# Mutations in an antibody Fv against a ParB-like nuclease domain-containing protein

The target is a ParB-like nuclease domain-containing protein from Alphaproteobacteria.

Target sequence: MKTIVDEAGEIIAKATDDHILIGGHHRLAVAASLGKRLFWRDTGEPVKLDLFFKHYGSSLRHTA

Starting Fv, with heavy (HC) and light (LC) chains each numbered sequentially: VH: QVQLVQSGAEVKKPGASVKVSCKASGYTSTDSDMHWVRQAPGQGLEWMGRILLNGGSTKYAPRLQDRVTMTRDTSTSTVYMELSSLRSEDTAVYYCARASLDNPYAIGVWGQGTTVTVSS VL: DVVMTQSPLSLPVTLGQPASISCKSSQSLLYSNGNNYLNWFQQRPGQSPRRLIYKASNRDSGVPDRFSGSGSGTDFTLKISRVEAEDVGVYYCMQDLYLPNTFGQGTRLEIK

Backbone model:
């Protein structure tokens, strides 16, 4: 399980290495719609949001 | 307006450690980061790492990861960078840098620099 | 590591003439939000670096409008429309999208 944070270090979501959301689906969608940069907490690497959009499509832009 | 004031010059022998401080004054926020960048004489800029001021999370350049430690003291608005096992090639000016109010989370405001000289 | 390549490395310019500095990155700096995470810094002789441009094209506060940044993806340019004596120094591009953050080699601007 990996933690996704914003630029301030606030926890946004949790996911697997293969981009399956465990929690924070709504928070991730809101952060993405606001144009925030998101990072993996452990590595500091940018989260490639297209890999989530590929699996979840436009649902990341709407609450489930 | 944020100002960053660093500790004074250091002269060290190989194998020693150095700890440089960087104190923020003026308006500050804990929702920011502090970066360290160094510059060897006549050379370009090398990013060393950063620390998030909220929570203290660190990331270091892989080349320095085994030798660098960054810490913070939120009560004094001060960040520290410690570099261990010093070599002559660590001779450089060390800068702290952080975001300005107009672009949080990006390097914008720089300290005055701290010269660290490593010689036998 | 993302490699940042600047050209030219030395740039002699006549006062009042334009100057242009290229920066190329080994990976795209365009993030999912549409922003390019490319910065330009100026280092005058004996001074700390000063940010000129962030997110490829945004001038920092207090930076004269003769400085402009452009580009997207991997190719970026800093332009000075009319070089002044105070512009002497070394100019660096830097990417802050990937870790480690990385700088170009620098371009030394001199008045000939």
């Amino acid at each position: 399980m990996k933690t996704i944070v914003d630029e301030a270090g606030e926890i946004i979501a949790k996911a697997t290495d293969d981009h399956i959301l465990i929690g924070g689906h709504h928070r991730l969608a809101v952060a993405a719609s606001l144009g925030k940069r998101l990072f993996w907490r452990d590595t500091g690497e940018p989260v490639k949001l297209d890999l989530f959009f590929k699996h979840y499509g436009s649902s990341l832009r709407h609450t489930a | 307006q944020v100002q960053l004031v660093q500790s004074g010059a250091e002269v060290k022998k190989p194998g020693a450690s150095v700890k440089v401080s960087c104190k923020a004054s003026g308006y500050t926020s804990t929702d920011s980061d502090m970066h360290w960048v160094r510059q060897a004489p006549g050379q370009g800029l090398e990013w060393m790492g950063r620390i998030l001021l909220n929570g203290g999370s660190t990331k270091y350049a892989p080349r320095l990861q085994d030798r660098v430690t960054m810490t913070r003291d939120t009560s004094t608005s001060t960040v520290y960078m410690e570099l261990s096992s010093l070599r002559s090639e660590d001779t450089a000016v060390y800068y702290c840098a952080r975001a300005s109010l107009d672009n949080p989370y990006a390097i914008g405001v720089w300290g005055q620099g701290t010269t660290v000289t490593v010689s036998s | 590591d993302v490699v940042m390549t600047q050209s030219p490395l030395s740039l002699p310019v006549t006062l009042g003439q334009p100057a242009s500095i290229s920066c190329k990155s080994s990976q795209s700096l365009l993030y999912s939000n549409g922003n390019n995470y490319l910065n330009w810094f100026q280092q005058r002789p004996g001074q700390s670096p000063r940010r000129l441009i962030y997110k490829a094209s945004n001038r920092d506060s207090g930076v004269p409008d003769r400085f402009s940044g452009s580009g997207s993806g991997t190719d970026f340019t800093l332009k000075i429309s009319r070089v002044e004596a105070e512009d002497v120094g070394v100019y660096y591009c830097m990417q802050d999208l990937y870790l480690p953050n990385t700088f170009g080699q620098g371009t030394r601007l001199e008045i000939k």

All structures and binding outcomes here are predictions, untested by experiment.

## LC Y31H + N33Q

What does LC Y31H + N33Q do to the starting design, the first parent?

The modelled interaction gets much weaker. In the parent's CDR-L1, LC Y31 rests against target R37 and P46 and hydrogen-bonds to the backbone of target L38 and V47, while LC N33 touches target G35 and bonds to its backbone. The variant cannot be placed reliably on the target, and the two mutations' effects cannot be separated.

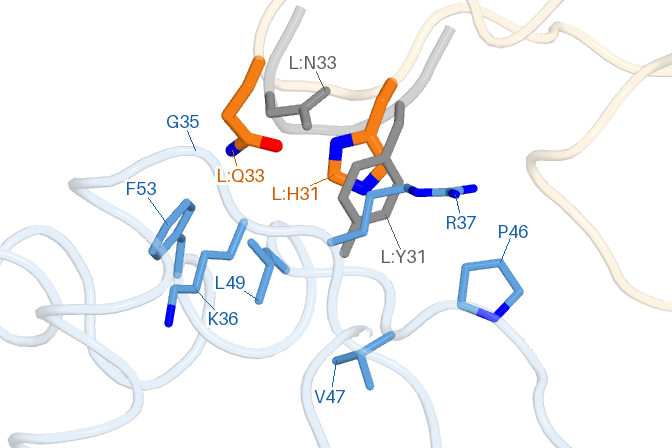
LC Y31H + N33Q on the parent's pose near target G35, R37, P46 and V47, with old side chains gray, new ones orange and target residues blue. The close-ups each come from a single predicted structure, whose polar contacts are dashed; the discussion ignores those that don't recur across predictions.

## LC Y31F

How does LC Y31F, which removes just a hydroxyl, compare?

It makes the modelled interaction much weaker, leaving no dependable pose. Phenylalanine keeps the ring but cannot hydrogen-bond to the backbone of target L38 and V47, which suggests that those bonds help anchor the loop.

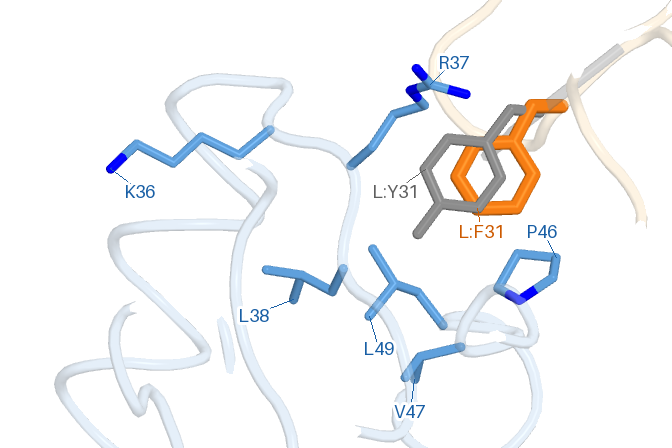
LC Y31F on the parent's pose, beside target R37, L38, P46 and V47.

## LC L97I

What follows from swapping one isomer for another with LC L97I?

The modelled interaction becomes far weaker. LC L97, in CDR-L3, lies against target P46, whereas the variant has no clear binding position. Isoleucine branches closer to the backbone, so it may fit the proline poorly or disturb the loop.

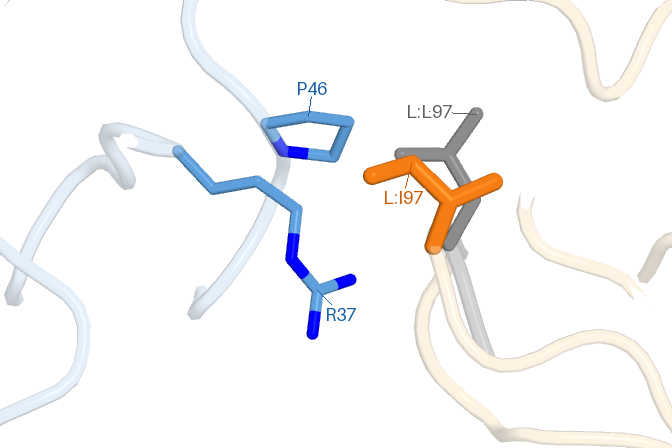
LC L97I on the parent's pose, with target R37 and P46.

## LC Y31L

How does an aliphatic side chain fare in LC Y31L?

The result is a much weaker modelled interaction, with the Fv's placement uncertain. Leucine has neither the flat ring that meets target R37 and P46 nor the hydroxyl that reaches the target backbone, so hydrophobicity alone seems insufficient.

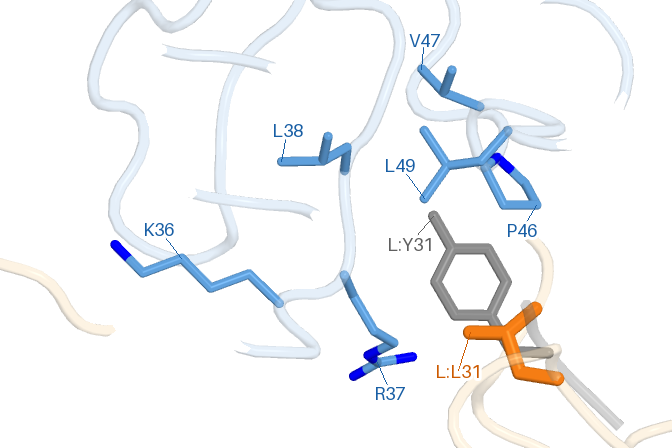
LC Y31L on the parent's pose, near target R37, L38, P46 and V47.

## LC Y98K

What happens when LC Y98K puts a positive charge in CDR-L3?

The modelled interaction weakens sharply. LC Y98 sits against target P46 in the parent, and no trustworthy pose emerges with lysine. Aromatic faces pair well with proline rings, and a flexible, charged chain is probably a poor substitute.

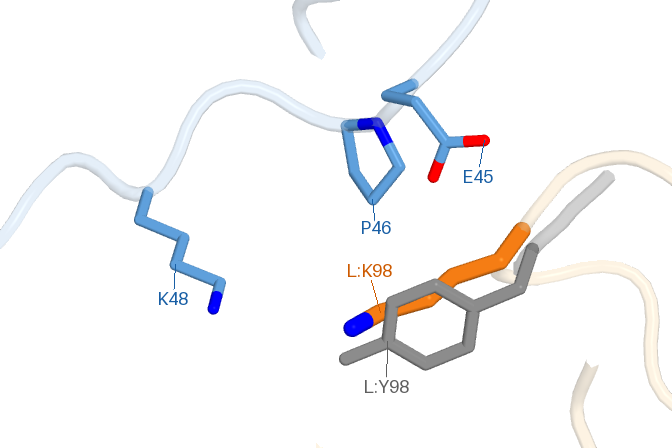
LC Y98K on the parent's pose, with target E45, P46 and K48.

## HC L53P + P104D

What comes of changing CDR-H2 and CDR-H3 together with HC L53P + P104D?

The modelled interaction gets stronger, and this variant becomes the parent. HC P104 only grazes target E7, whereas HC D104 forms a salt bridge with target R37 and also hydrogen-bonds to it through its own backbone. HC P53 brushes target A8, where leucine has no lasting contact, and HC K59 gains a bond to the backbone of target R41.

Pairing with target R37 plausibly outweighs placing the aspartate near the like charge of target E7, although this variant cannot assign the gain to either mutation.

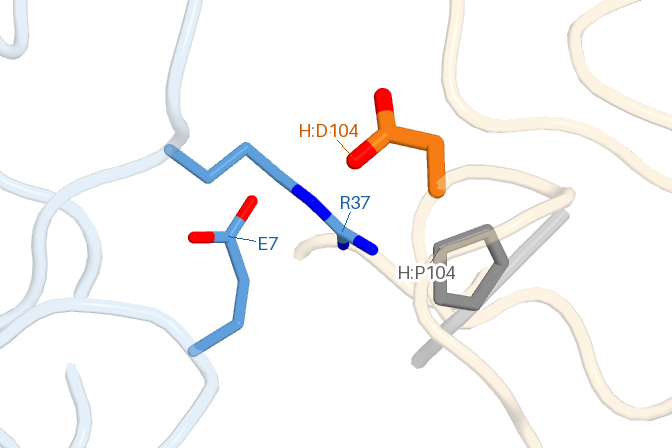
HC P104D with target E7 and R37, the old binder overlaid on the new pose.

## LC L99K

What is the effect of LC L99K in CDR-L3?

The modelled interaction stays about the same, so the parent keeps leucine. LC L99 rests on target G44, while lysine only skims target G44 and E45. Meanwhile HC K59 trades its bonds to the backbone of target R41 and D42 for one to T43. Close packing at LC position 99 appears dispensable.

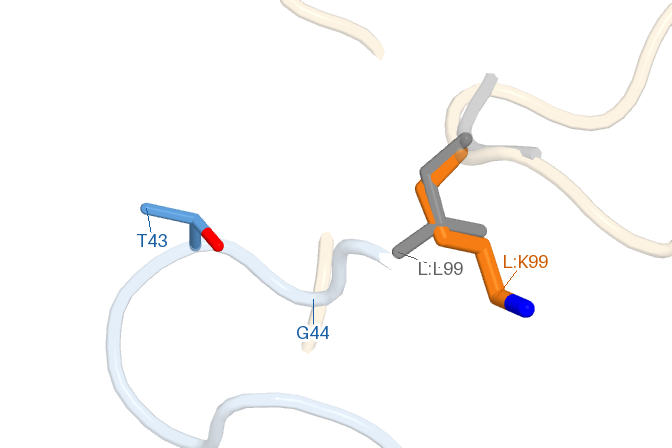
LC L99K beside target T43 and G44.

## LC Y37V + L97W

LC Y37V + L97W shrinks one side chain and enlarges another; with what result?

The modelled interaction is much weaker, and the variant has no reliable pose. In the parent, LC Y37 lies against target R37 and LC L97 against target P46. Valine may leave the arginine unsupported, or tryptophan may crowd the proline, but neither is tested alone.

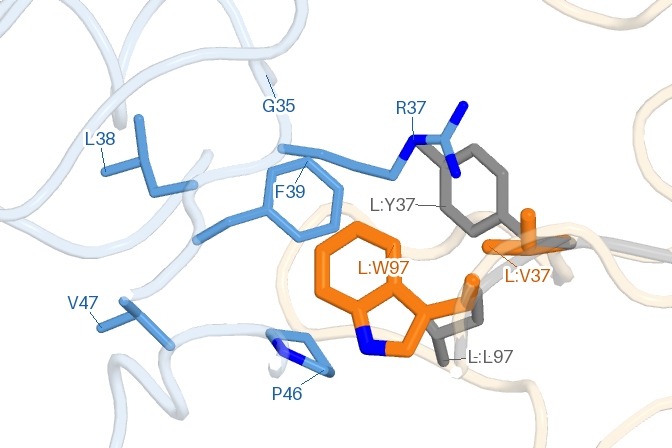
LC Y37V + L97W on the parent's pose, near target R37, F39 and P46.

## HC L52N

How does the smaller, polar side chain of HC L52N do in CDR-H2?

It strengthens the modelled interaction and is carried forward. Leucine lightly touches target E7, A8 and G9, asparagine grazes only A8, and HC K59 loses its bond to the backbone of target D42. These contacts do not explain the gain, though a polar residue may be better suited to such a loosely packed spot.

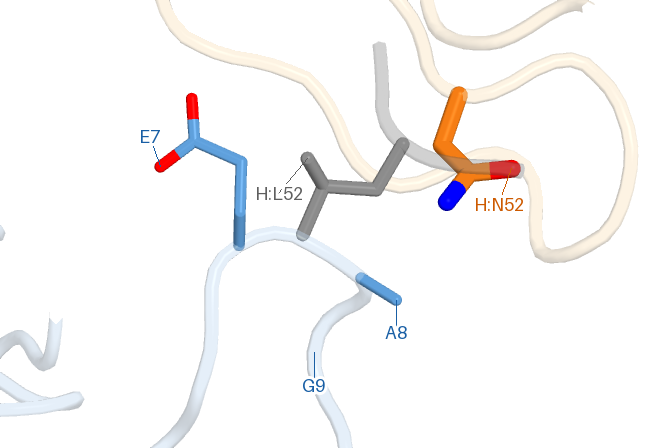
HC L52N beside target E7, A8 and G9.

## HC D104Q + LC N33Q

What do two glutamines, HC D104Q + LC N33Q, bring?

They leave the modelled interaction far weaker, without a credible pose. HC Q104 lacks the charge for the salt bridge to target R37, and LC Q33 lengthens the amide side chain that fits against target G35. Either could matter. Both variants containing LC N33Q fare badly, but each carries a second mutation.

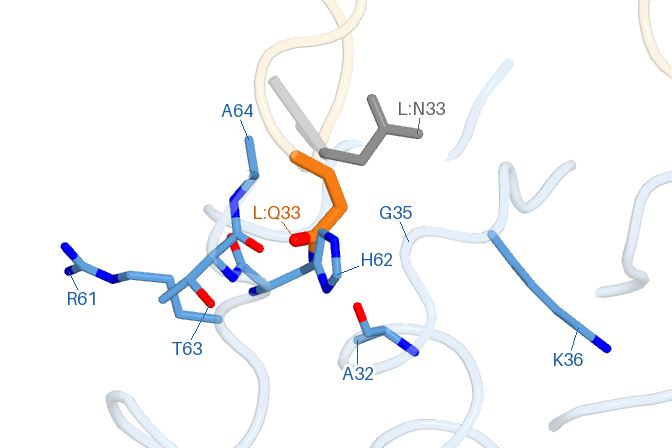
LC N33Q on the parent's pose, near target A32, G35 and K36.

## LC Y37R + Y98F

What happens when LC Y37R + Y98F replaces two tyrosines?

The modelled interaction gets weaker, and the Fv adopts a different pose. The tyrosine at LC position 37 lies against target R37, but its replacement instead makes a salt bridge with target E10 and bonds to the backbone of target A8. LC F98 loses the tyrosine's steady contact with target P46. Repulsion between the two arginines might drive the shift, although the lost hydroxyl at LC position 98 could also contribute.

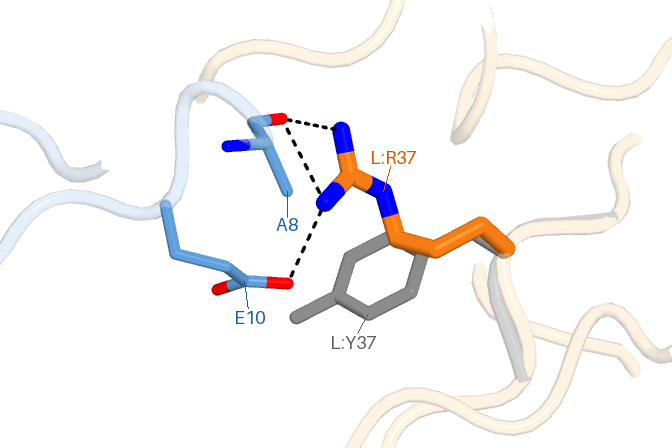
LC Y37R with target A8 and E10, the old binder overlaid on the new pose.

## LC Y31I

How does the current parent respond to LC Y31I?

Its modelled interaction becomes much weaker, with no well-defined pose. Isoleucine cannot reproduce tyrosine's bonds to the backbone of target L38 and V47. Histidine, phenylalanine and leucine also lack that far-reaching hydroxyl, so its loss is an explanation that fits all four replacements.

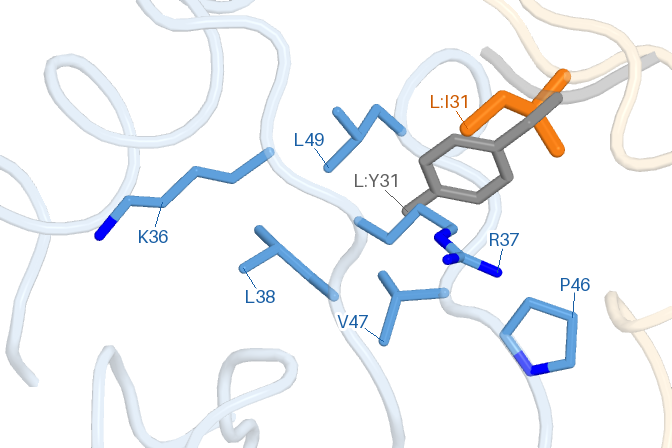
LC Y31I on the parent's pose, among target R37, L38, P46 and V47.

## HC K59R

What does HC K59R, which preserves the charge, do in CDR-H2?

The modelled interaction grows stronger, making this the new parent. In the outgoing parent, HC K59 only brushes target R41 and G44, whereas arginine hydrogen-bonds to the backbone of R41. Its longer reach and additional donors probably make the carbonyl easier to engage.

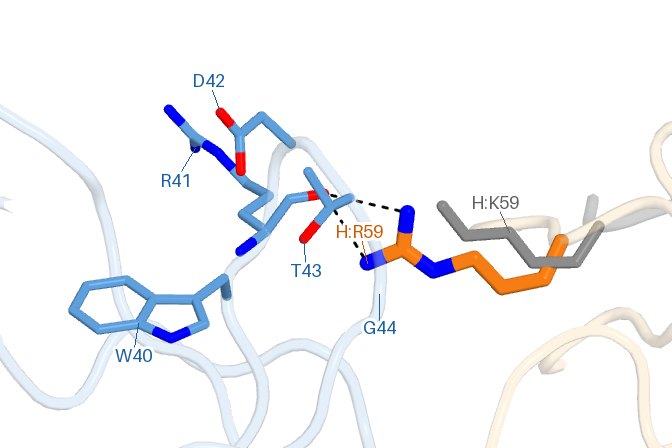
HC K59R alongside the target stretch from W40 to G44.

## LC Y98K in the updated parent

With the heavy chain changed, how does LC Y98K fare?

Once more the modelled interaction is much weaker. This time lysine is seen lying against target P46, as tyrosine does, so the contacts alone do not explain the loss. The likely difference is the quality of that contact, with a thin chain replacing a broad ring.

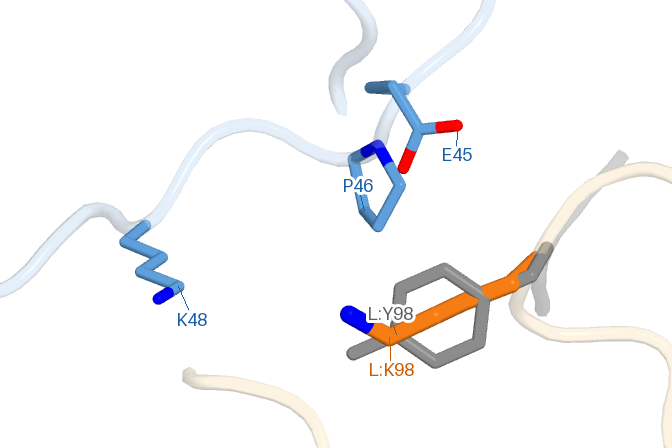
LC Y98K beside target E45, P46 and K48.

## HC P53L

What happens when HC P53L restores the starting leucine?

A stronger modelled interaction results, and the mutation is kept. Neither residue contacts the target steadily, so the effect appears indirect. HC D33 now rests against target E7, HC R50 bonds to that residue's backbone, and HC N52 settles onto target A8, while LC L99 loses its packing against target G44.

Removing proline's backbone constraint may let CDR-H2 sit better. The result also suggests that HC P104D supplies the benefit in the earlier pair, though the surrounding sequence now differs.

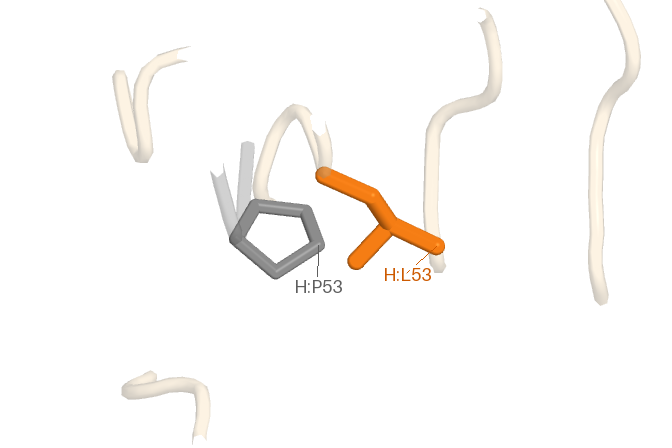
HC P53L, with no target residue near enough to be drawn.

## HC R59Q

How does a neutral hydrogen-bond donor perform in HC R59Q?

The modelled interaction gets far weaker. In this parent, HC R59 bonds to the backbone of both target W40 and R41, while glutamine merely grazes target G44. HC D33 also loses its packing against target E7, and HC S57 its bond to target A8, although LC L99 regains target G44. Since arginine outperforms lysine too, its guanidinium group probably offers more than charge alone.

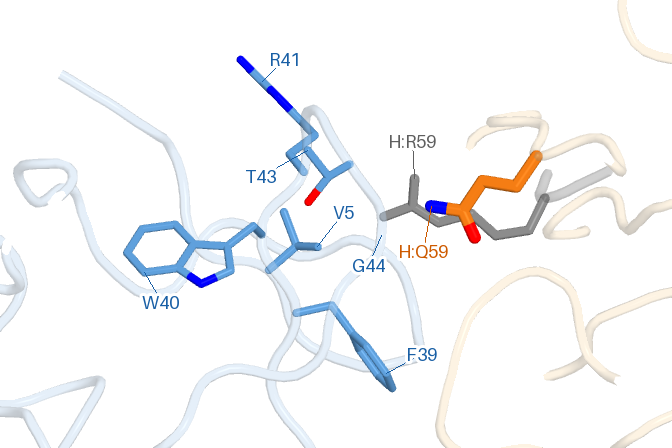
HC R59Q near target W40, R41 and G44.

## LC S32L

What does adding hydrophobic bulk to CDR-L1 with LC S32L do?

It weakens the modelled interaction, so serine stays. LC S32 touches target L49 and hydrogen-bonds to its backbone. Leucine lies against both target L49 and D50 but gives up that bond, and nonpolar contact with an aspartate apparently does not compensate.

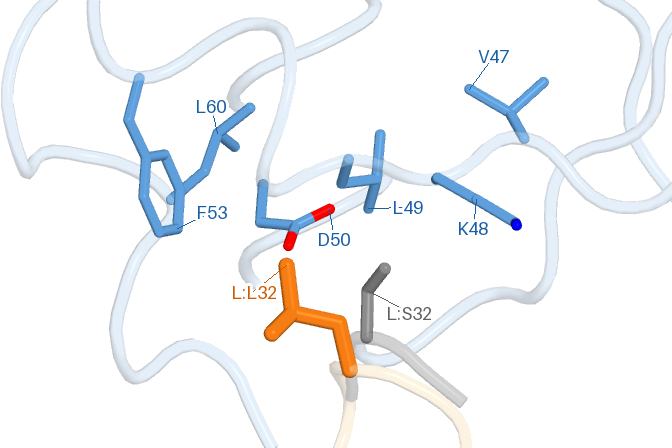
LC S32L near target K48, L49 and D50.

## The resulting design and what the target favors

The best design carries HC L52N + K59R + P104D with an unchanged light chain, and its modelled interaction is much stronger than that of the start.

Final sequence: VH: QVQLVQSGAEVKKPGASVKVSCKASGYTSTDSDMHWVRQAPGQGLEWMGRINLNGGSTRYAPRLQDRVTMTRDTSTSTVYMELSSLRSEDTAVYYCARASLDNDYAIGVWGQGTTVTVSS VL: DVVMTQSPLSLPVTLGQPASISCKSSQSLLYSNGNNYLNWFQQRPGQSPRRLIYKASNRDSGVPDRFSGSGSGTDFTLKISRVEAEDVGVYYCMQDLYLPNTFGQGTRLEIK

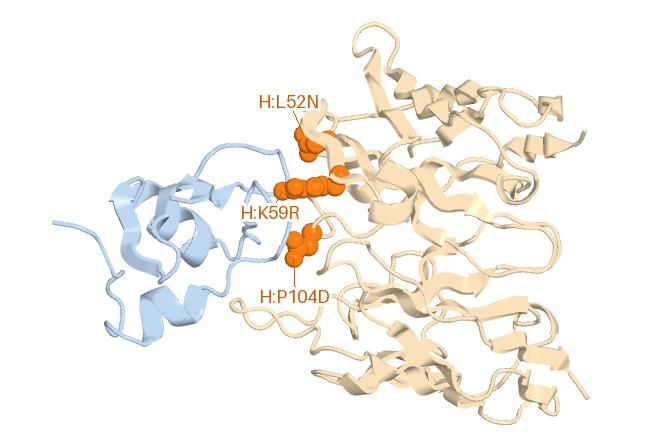
The whole final complex, with the target pale blue, the binder pale orange and the side chains that differ from the start as orange spheres.

The predictions favor a binder that hydrogen-bonds to the target's exposed loop backbone while surrounding target R37 and P46. On the light chain, that means tyrosine at position 31 to reach target L38 and V47, and small polar residues, S32 and N33, for target L49 and G35. LC L97 and aromatic LC Y98 cover target P46, while LC Y37 and the backbone of LC D96 meet target R37. The evidence for LC N33 and Y37 comes only from their contacts and from paired mutations.

On the heavy chain, the predictions favor arginine at position 59 for the backbone of target W40 and R41, asparagine at 52 beside target A8, and probably aspartate at 104 opposite target R37. HC D33, R50 and Y105 gather around target E7.

The same predictions argue against removing the hydroxyl of LC Y31, or placing leucine at LC 32, isoleucine at LC 97, lysine at LC 98, proline at HC 53 or glutamine at HC 59. LC 99 appears more tolerant, accepting lysine with little change.